Researcher: A lone cysteine sits in a helix at the binding site of this target, the UPF0235 protein ASD45_18415 from Hyphomicrobiales. The binder is a nanobody, numbered sequentially along its chain rather than by an antibody scheme.

Target sequence: MNPRPWLAVAGGVMLEVRLTPKGGRDAIDGVETLSDGRSVLKVRVRAAPREGEANEALCRLIAKSLSVALRDVALTGGATSRVKRLTISGDAPRLIAALEKLGASR

Starting nanobody: QVQLVETGGGLVQPGGSLRLSCTASGFYISFALMNWVRQAPGKGLEWLSGISPFEGTTSYADSVKGRFTISRDNAKNTLYLQMNSLQPDDTAVYFCARSPFRNASGSLEYMDYWGQGTQVTVSS

Predicted starting complex, target first:
């Protein structure tokens, strides 16, 4: 079993995402294992590849998909790669259950 | 690498005002939960204020509510603390800090990056 792109911690969940800007639509495409063995949640957004626009679209899509407020989503890593780290504040068991469903939808 | 650098501290008379700045690098403050914390001489750390990602919802400790205002300039990637009606017991080192998670109580154990601090001294 591959590691999950999410991890329950105190305060919520850490989540690793591979973001593709200008992807035709805003969509979550399931879990992918990268060549280095890391697992990511694949996400496409319509927004242009300008950092502010694509990153904001990512956070809005994740908030909507997990039924949390946008203020509960922070972008905490990924300055040097296409892989982003998000932190989602909330009840970790509920967030992970929602993430499991998103990762299973292929 | 994440860095936070505070500036704007100094000596001010009671009743005076100062604005602190915290310039961030390695991440975007508009997507992060940012905080101000202080440490008075001989005391522990005290959370003062926070600002949420995106919409910028602000919160304040009762000790500073009405006197201090947190804000940010996303284009400059800079967090601010406007401090008014300063009194001698506001004398402290002031830090900005990032938290990965929203924390209703302002718990300091969840802050993952801290600046070096800037000294504020309020005396006549």
């Amino acid at each position: 079993m591959n590691p999950r792109p999410w991890l329950a911690v105190a305060g919520g969940v850490m989540l690793e995402v591979r973001l593709t800007p200008k992807g035709g639509r805003d969509a979550i495409d399931g879990v992918e294992t990268l060549s280095d063995g890391r697992s990511v949640l694949k996400v496409r957004v319509r927004a242009a590849p300008r950092e502010g626009e694509a990153n904001e679209a990512l956070c809005r899509l994740i908030a909507k998909s997990l039924s949390v407020a946008l203020r509960d989503v922070a972008l905490t890593g990924g300055a040097t790669s296409r892989v982003k780290r998000l932190t989602i504040s909330g009840d970790a068991p509920r967030l992970i259950a929602a993430l499991e469903k998103l990762g299973a939808s292929r | 690498q994440v860095q936070l650098v505070e500036t704007g501290g100094g000596l001010v008379q009671p009743g005076g005002s100062l604005r602190l700045s915290c310039t961030a690098s390695g991440f975007y403050i508009s997507f992060a939960l940012m905080n101000w914390v202080r440490q008075a001489p001989g005391k522990g750390l005290e959370w003062l204020s926070g600002i949420s990602p995106f919409e910028g919802t602000t919160s304040y400790a009762d000790s500073v509510k009405g006197r201090f205002t947190i804000s940010r300039d996303n284009a400059k990637n800079t967090l601010y603390l406007q401090m008014n009606s300063l009194q001698p017991d506001d004398t402290a080192v002031y830090f900005c800090a990032r938290s990965p998670f929203r924390n209703a109580s302002g718990s300091l154990e969840y802050m993952d990056y801290w600046g070096q601090g800037t000294q504020v001294t309020v005396s006549s």

Modeller: The structures are all computed, and every verdict on binding is a prediction from a modelled interface, not a measurement.

Researcher: Is the effect of P100Q, in the nanobody's CDR3, positive, negative or null for affinity?

Modeller: Strongly negative, by prediction. Pro100 rests against Thr87 on a target strand and hydrogen-bonds to it through its backbone. The mutant has no reliable pose, so I can only infer that the rigid proline helps shape the loop. The starting design remains the current lead.

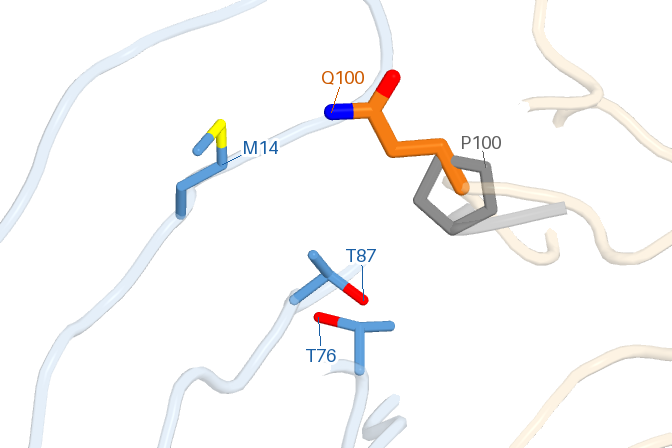
P100Q laid onto the earlier pose near target Met14, Thr76 and Thr87, with the old side chain gray, the new one orange and target residues blue. Dashes in these pictures mark polar contacts in a single prediction; the discussion ignores those that don't recur across predictions.

Researcher: Is S52E, in CDR2, harmful or helpful to the complex?

Modeller: Helpful, in the model, and it enters the current lead. Glutamate may suit the positive charge of target Arg71, though it only grazes that residue, as serine does. Binder Asn103 gains a hydrogen bond to target Gly11, while binder Glu55 loses its salt bridge to Arg71, so the contacts offer no clear explanation.

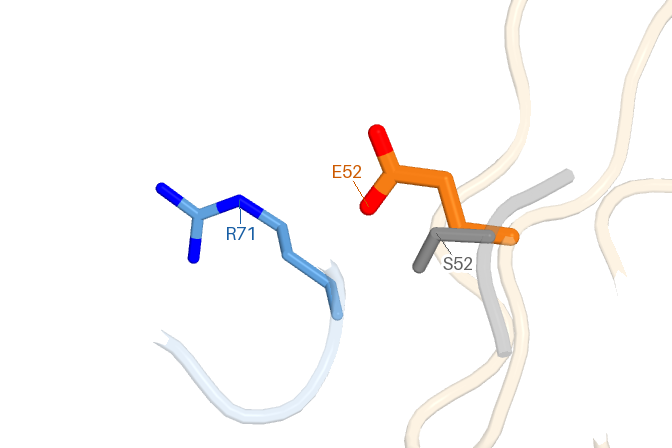
S52E beside target Arg71.

Researcher: Is R102W, in CDR3, a gain or a loss for binding?

Modeller: A large predicted loss. Tryptophan still leans on target Arg71 and keeps the backbone hydrogen bond to target Ser89, but it cannot replace arginine's salt bridge with target Asp72. The pose shifts, and binder Asn103 lets go of Gly11. The charge pair seems to outweigh any repulsion between the two arginines.

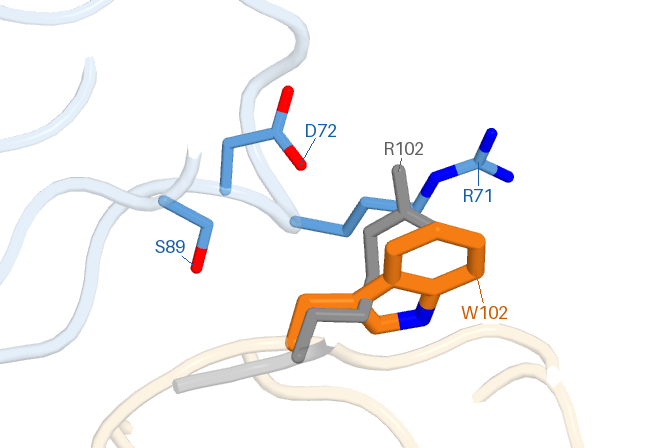
R102W with target Arg71, Asp72 and Ser89.

Researcher: What effect does F101Q, next door, have on affinity?

Modeller: A strongly negative one is predicted. Phe101 nestles between the target's Val9, Gly11, Gly12 and Val13 and its strand from Thr87 to Ser89. The mutant cannot be placed with confidence, probably because a flexible polar amide is a poor substitute for a broad nonpolar ring.

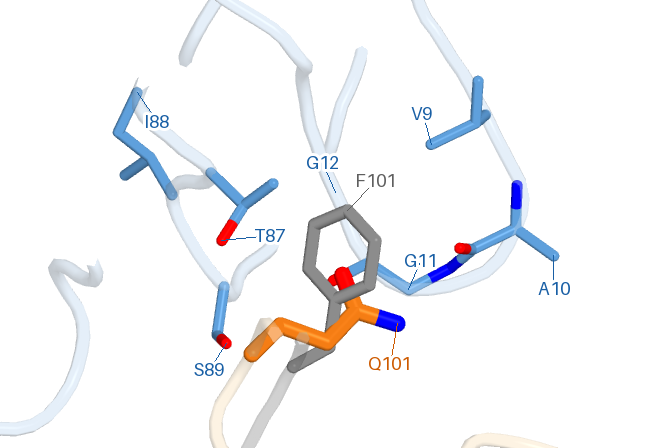
F101Q laid onto the earlier pose, with target Val9 to Gly12 and Thr87 to Ser89.

Researcher: Does F31I, in CDR1, help or harm the complex?

Modeller: It harms the modelled complex badly. Isoleucine keeps both the packing and the backbone-to-backbone hydrogen bond with target Leu75, but loses the ring's contacts with Asn55 and Glu56 on the target helix. It appears too short to span strand and helix.

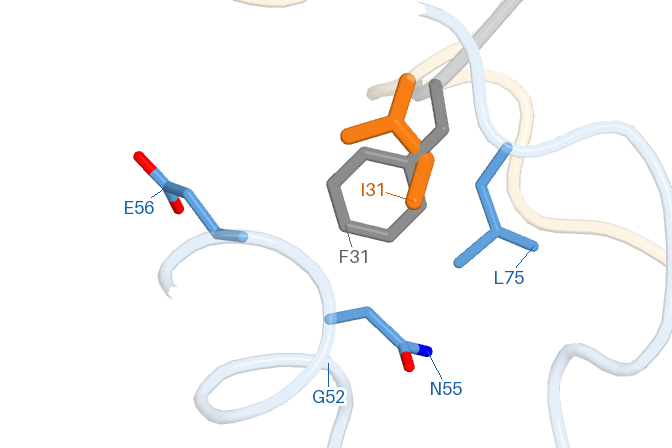
F31I with target Gly52, Asn55, Glu56 and Leu75.

Researcher: Would you call the neighbouring A32I a gain or a loss?

Modeller: A predicted gain, and it joins S52E in the current lead. Alanine hardly reaches Ala74 on the target strand, whereas isoleucine sits against it. The larger hydrophobic side chain plausibly fills a gap.

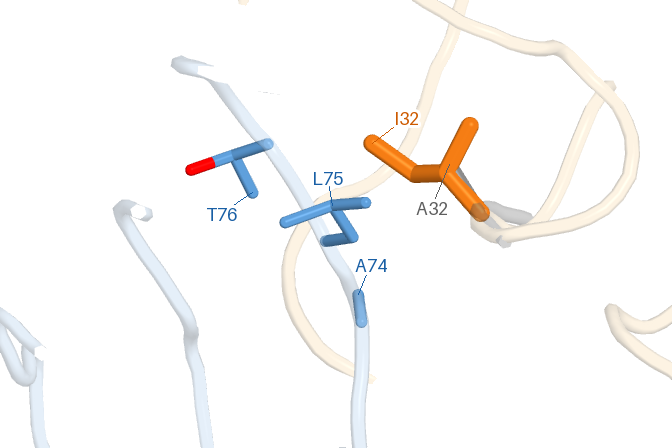
A32I with target Ala74, Leu75 and Thr76.

Researcher: Are F54L in CDR2 and R98F in CDR3 together positive, negative or null?

Modeller: Strongly negative for predicted affinity. In the current lead, Phe54 lies against target Cys59 and Leu70, while Arg98 touches target Thr76 and hydrogen-bonds to its backbone. The mutant has no dependable pose, and this pair alone cannot show which edit is responsible.

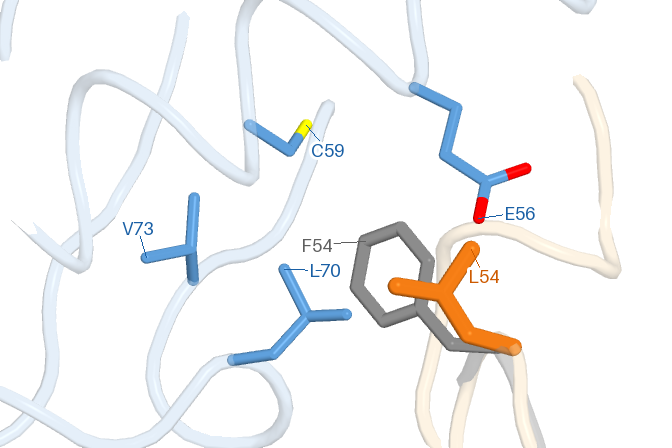
F54L laid onto the earlier pose, with target Glu56, Cys59, Leu70 and Val73.

Researcher: Is R98F alone harmful or helpful?

Modeller: Very harmful, by prediction, again without a settled pose. A phenyl ring cannot donate arginine's hydrogen bond to the backbone of target Thr76, which may be the cause. This edit is enough to account for the double mutant's result, leaving the effect of F54L unknown.

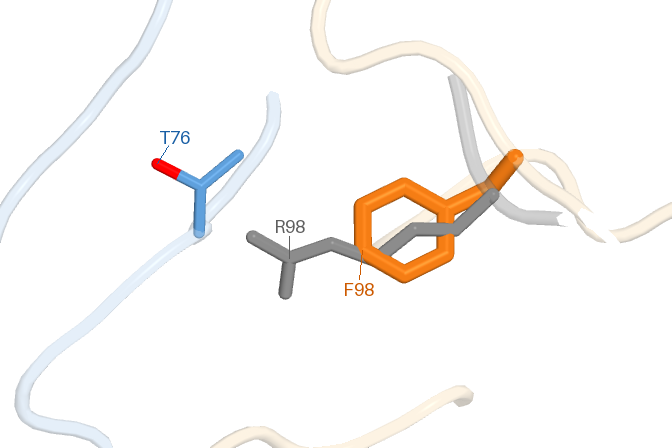
R98F beside target Thr76.

Researcher: Is E52N with P100L a gain or a loss, in your view?

Modeller: A large computed loss. Asn52 has no lasting contact with the target, and Leu100 still touches target Thr87 but lacks proline's backbone hydrogen bond. Binder Ile32 also trades target Ala74 for Thr76. Together with P100Q, this suggests the proline matters, though neither edit is isolated here.

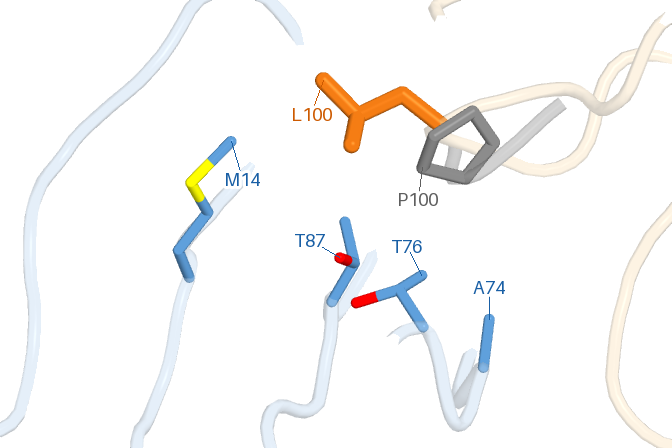
P100L with target Met14, Ala74, Thr76 and Thr87.

Researcher: Is the effect of Y110Q, in CDR3, positive, negative or null?

Modeller: About null in the prediction, so the current lead stands. Tyr110 lies against the target's loop residues Ala10 and Gly11, while glutamine makes no persistent contact. That packing apparently contributes little.

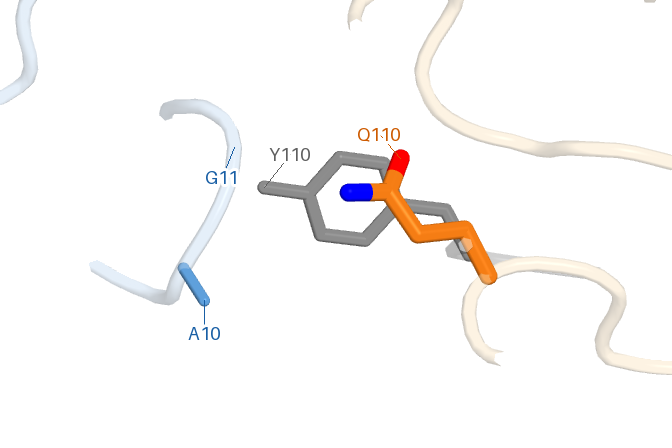
Y110Q with target Ala10 and Gly11.

Researcher: Are F54I and N103A together harmful or helpful?

Modeller: Helpful, as modelled, and both enter the current lead. Ile54 keeps phenylalanine's contacts with target Cys59 and Leu70 and adds Glu56. Binder Phe31 now reaches target Gly52 and Cys59, and binder Glu52 settles against target Arg71. Position 103 has no stable contact just before or after the edit. A closer fit along the helix is plausible, but neither edit can take the credit alone.

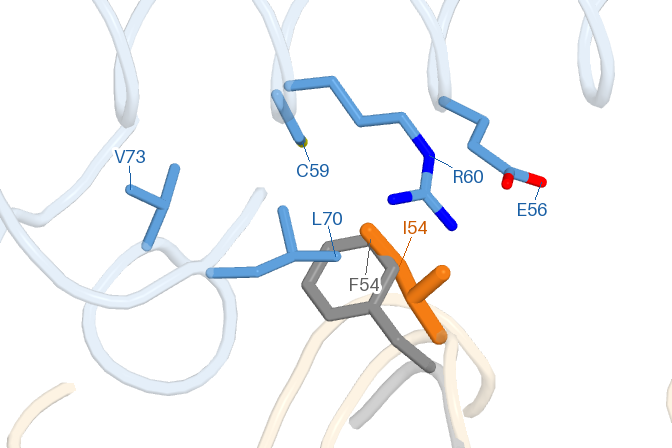
F54I with target Glu56, Cys59, Arg60, Leu70 and Val73.

Researcher: Is Y28Q, in CDR1, a gain or a loss for binding?

Modeller: Seemingly neither; it is a predicted wash and is not carried forward. Tyr28 hydrogen-bonds to target Glu51 and touches both it and Ala79. Glutamine keeps the Ala79 contact and bonds to target Asn55 instead, so the bond to Glu51 looks dispensable.

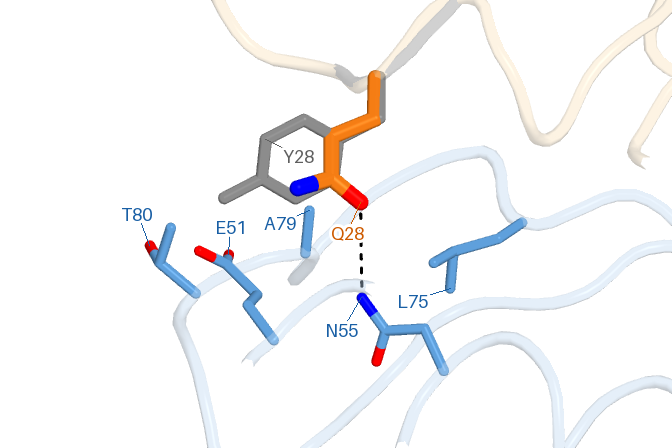
Y28Q with target Glu51, Asn55 and Ala79.

Researcher: What is the effect of P53V with I54P, both in CDR2?

Modeller: Negative for computed affinity. Val53 only brushes target Arg71 and Val73, whereas Pro53 rests on Arg71. Pro54 keeps target Leu70 but gives up Glu56 and Cys59. Binder Glu52 and Glu55 also lose their packing on Arg71 and Leu70, respectively. Moving the proline may reshape the loop, though the two edits cannot be separated.

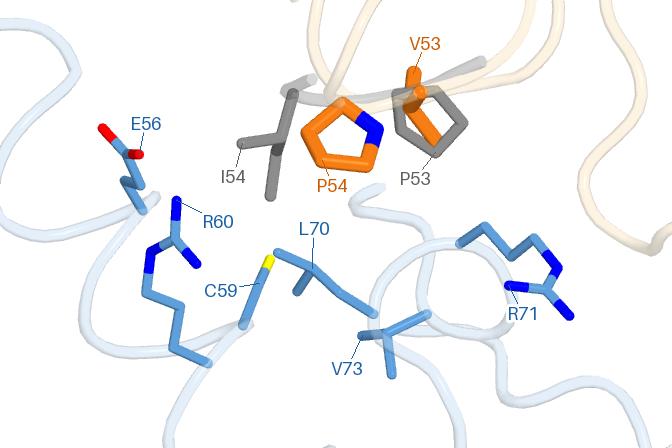
P53V and I54P with target Glu56, Cys59, Leu70, Arg71 and Val73.

Researcher: Is F101T harmful or helpful to the complex?

Modeller: Very harmful, in the model. Threonine hydrogen-bonds to the backbone of target Ala10, but of the ring's packing partners it keeps only Gly11 and Thr87. Hydrogen bonds from binder Pro100 to Thr87 and binder Tyr110 to Gly11 also disappear. The new polar bond seems a poor trade for so much buried surface.

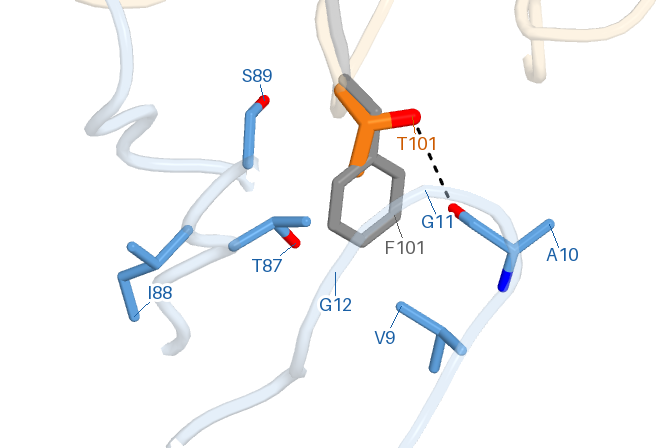
F101T with target Val9 to Gly12 and Thr87 to Ser89.

Researcher: And is F101S a gain or a loss?

Modeller: A large predicted loss. Serine touches target Gly11 and hydrogen-bonds to its backbone and to target Ser89, yet most of the ring's packing is gone, along with the same Pro100 and Tyr110 bonds. Glutamine, threonine and serine all point to a need for nonpolar bulk here.

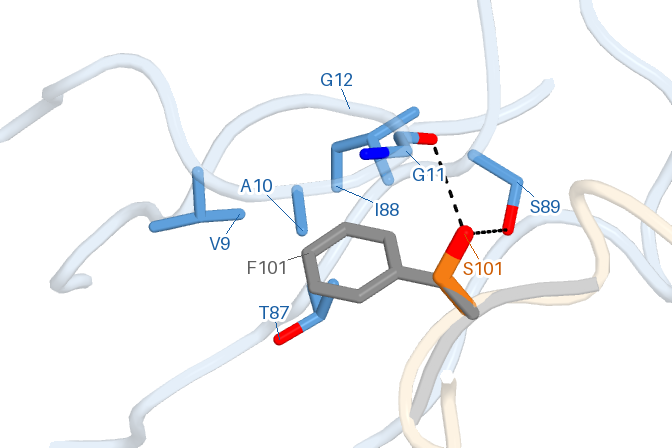
F101S with target Val9 to Gly12 and Thr87 to Ser89.

Researcher: Is F27T, in CDR1, positive, negative or null for affinity?

Modeller: Roughly null, as computed, and the current lead is unchanged. Phe27 only skims target Thr76, and threonine makes no regular contact, so there is probably little to lose. Binder Phe31 slips off target Cys59 without evident cost.

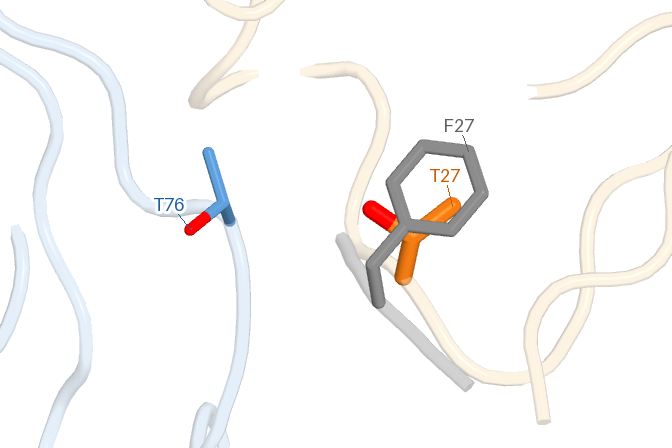
F27T beside target Thr76.

Researcher: Does Y28G help or harm the complex?

Modeller: Neither; it is predicted to be roughly neutral, and tyrosine stays. Glycine gives up target Glu51 and scarcely meets Ala79, and binder Phe31 again leaves Cys59. Since both glutamine and glycine are tolerated, this side chain appears to add little despite its contacts.

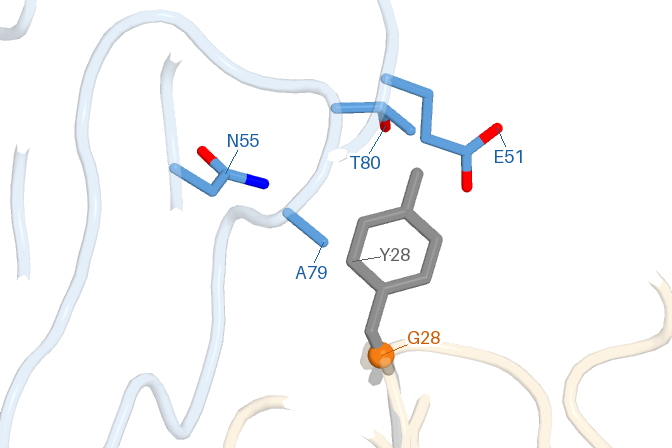
Y28G with target Glu51, Asn55, Ala79 and Thr80.

Researcher: Is I32A, restoring the starting residue, a gain or a loss?

Modeller: A large loss in predicted binding. Alanine falls back to a glancing contact with target Ala74. Binder Arg102 also loses its packing against target Asp72, and binder Tyr110 its hydrogen bond to target Gly11. This agrees with A32I, and suggests that filling this space steadies the wider interface.

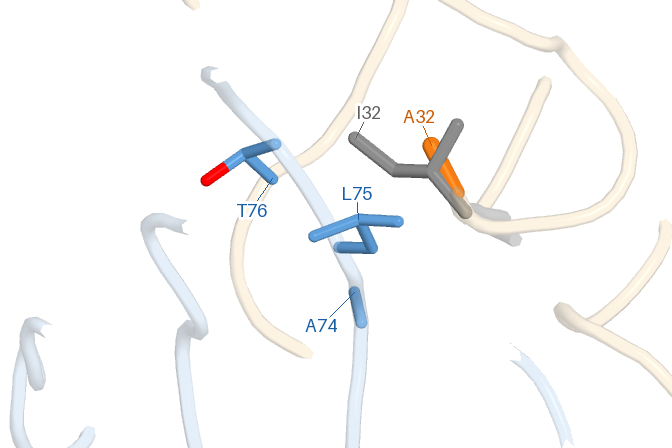
I32A with target Ala74, Leu75 and Thr76.

Researcher: On the current lead, is the effect of R98F positive, negative or null?

Modeller: Strongly negative again, by prediction, with no trustworthy pose. Arg98 still bonds to the backbone of target Thr76 in the current lead, and the addition of F54I and N103A apparently does not make it expendable.

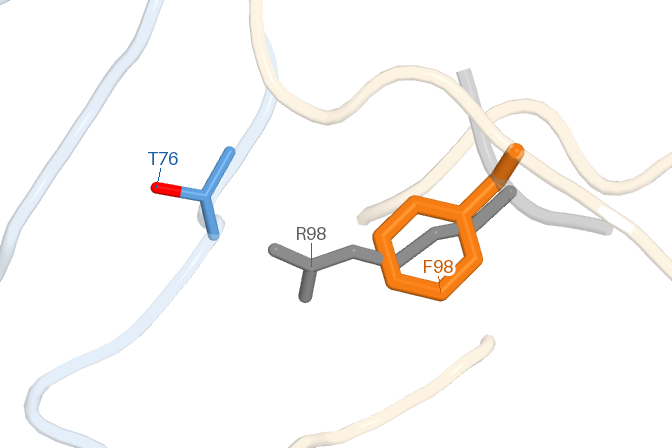
R98F laid onto the earlier pose, beside target Thr76.

Researcher: Which design comes out best overall?

Modeller: The one carrying S52E, A32I, F54I and N103A. It is predicted to bind far better than the start, and its interface is modelled with confidence.

Its sequence is: QVQLVETGGGLVQPGGSLRLSCTASGFYISFILMNWVRQAPGKGLEWLSGIEPIEGTTSYADSVKGRFTISRDNAKNTLYLQMNSLQPDDTAVYFCARSPFRAASGSLEYMDYWGQGTQVTVSS

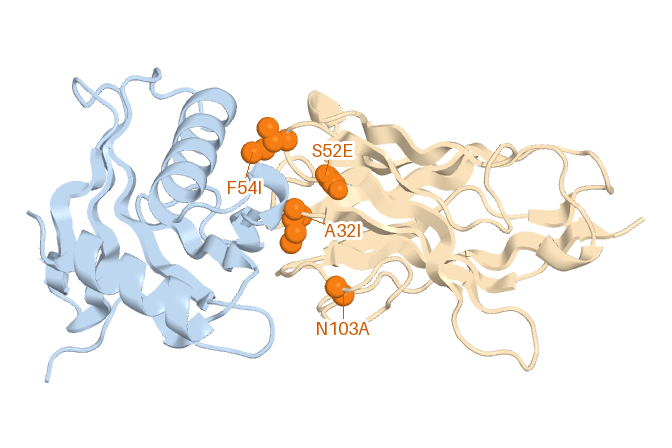
The whole final complex, with the target pale blue, the binder pale orange and the side chains that differ from the start as orange spheres.

Researcher: What does this target want from a binder?

Modeller: The predictions favor close nonpolar packing supported by a few well-placed polar bonds. In CDR3, that means a broad ring at binder position 101, between the target's Gly11 loop and Thr87 strand. Around it they favor Arg98 for the backbone of target Thr76, Pro100 against target Thr87, and Arg102 for the charge of target Asp72.

In CDR1, they favor Phe31 reaching from target Leu75 to the helix, and the hydrophobic bulk of Ile32 against target Ala74. In CDR2, they favor Glu52 and Pro53 near target Arg71 and a hydrophobic residue such as Ile54 over target Cys59 and Leu70, although the evidence at 53 and 54 comes only from paired edits.

Binder positions 27, 28 and 110 tolerate the replacements tried. The predictions argue against polar residues at 101, aromatic replacements for Arg98 or Arg102, smaller side chains at 31 or 32, replacing Pro100, and moving the CDR2 proline from 53 to 54.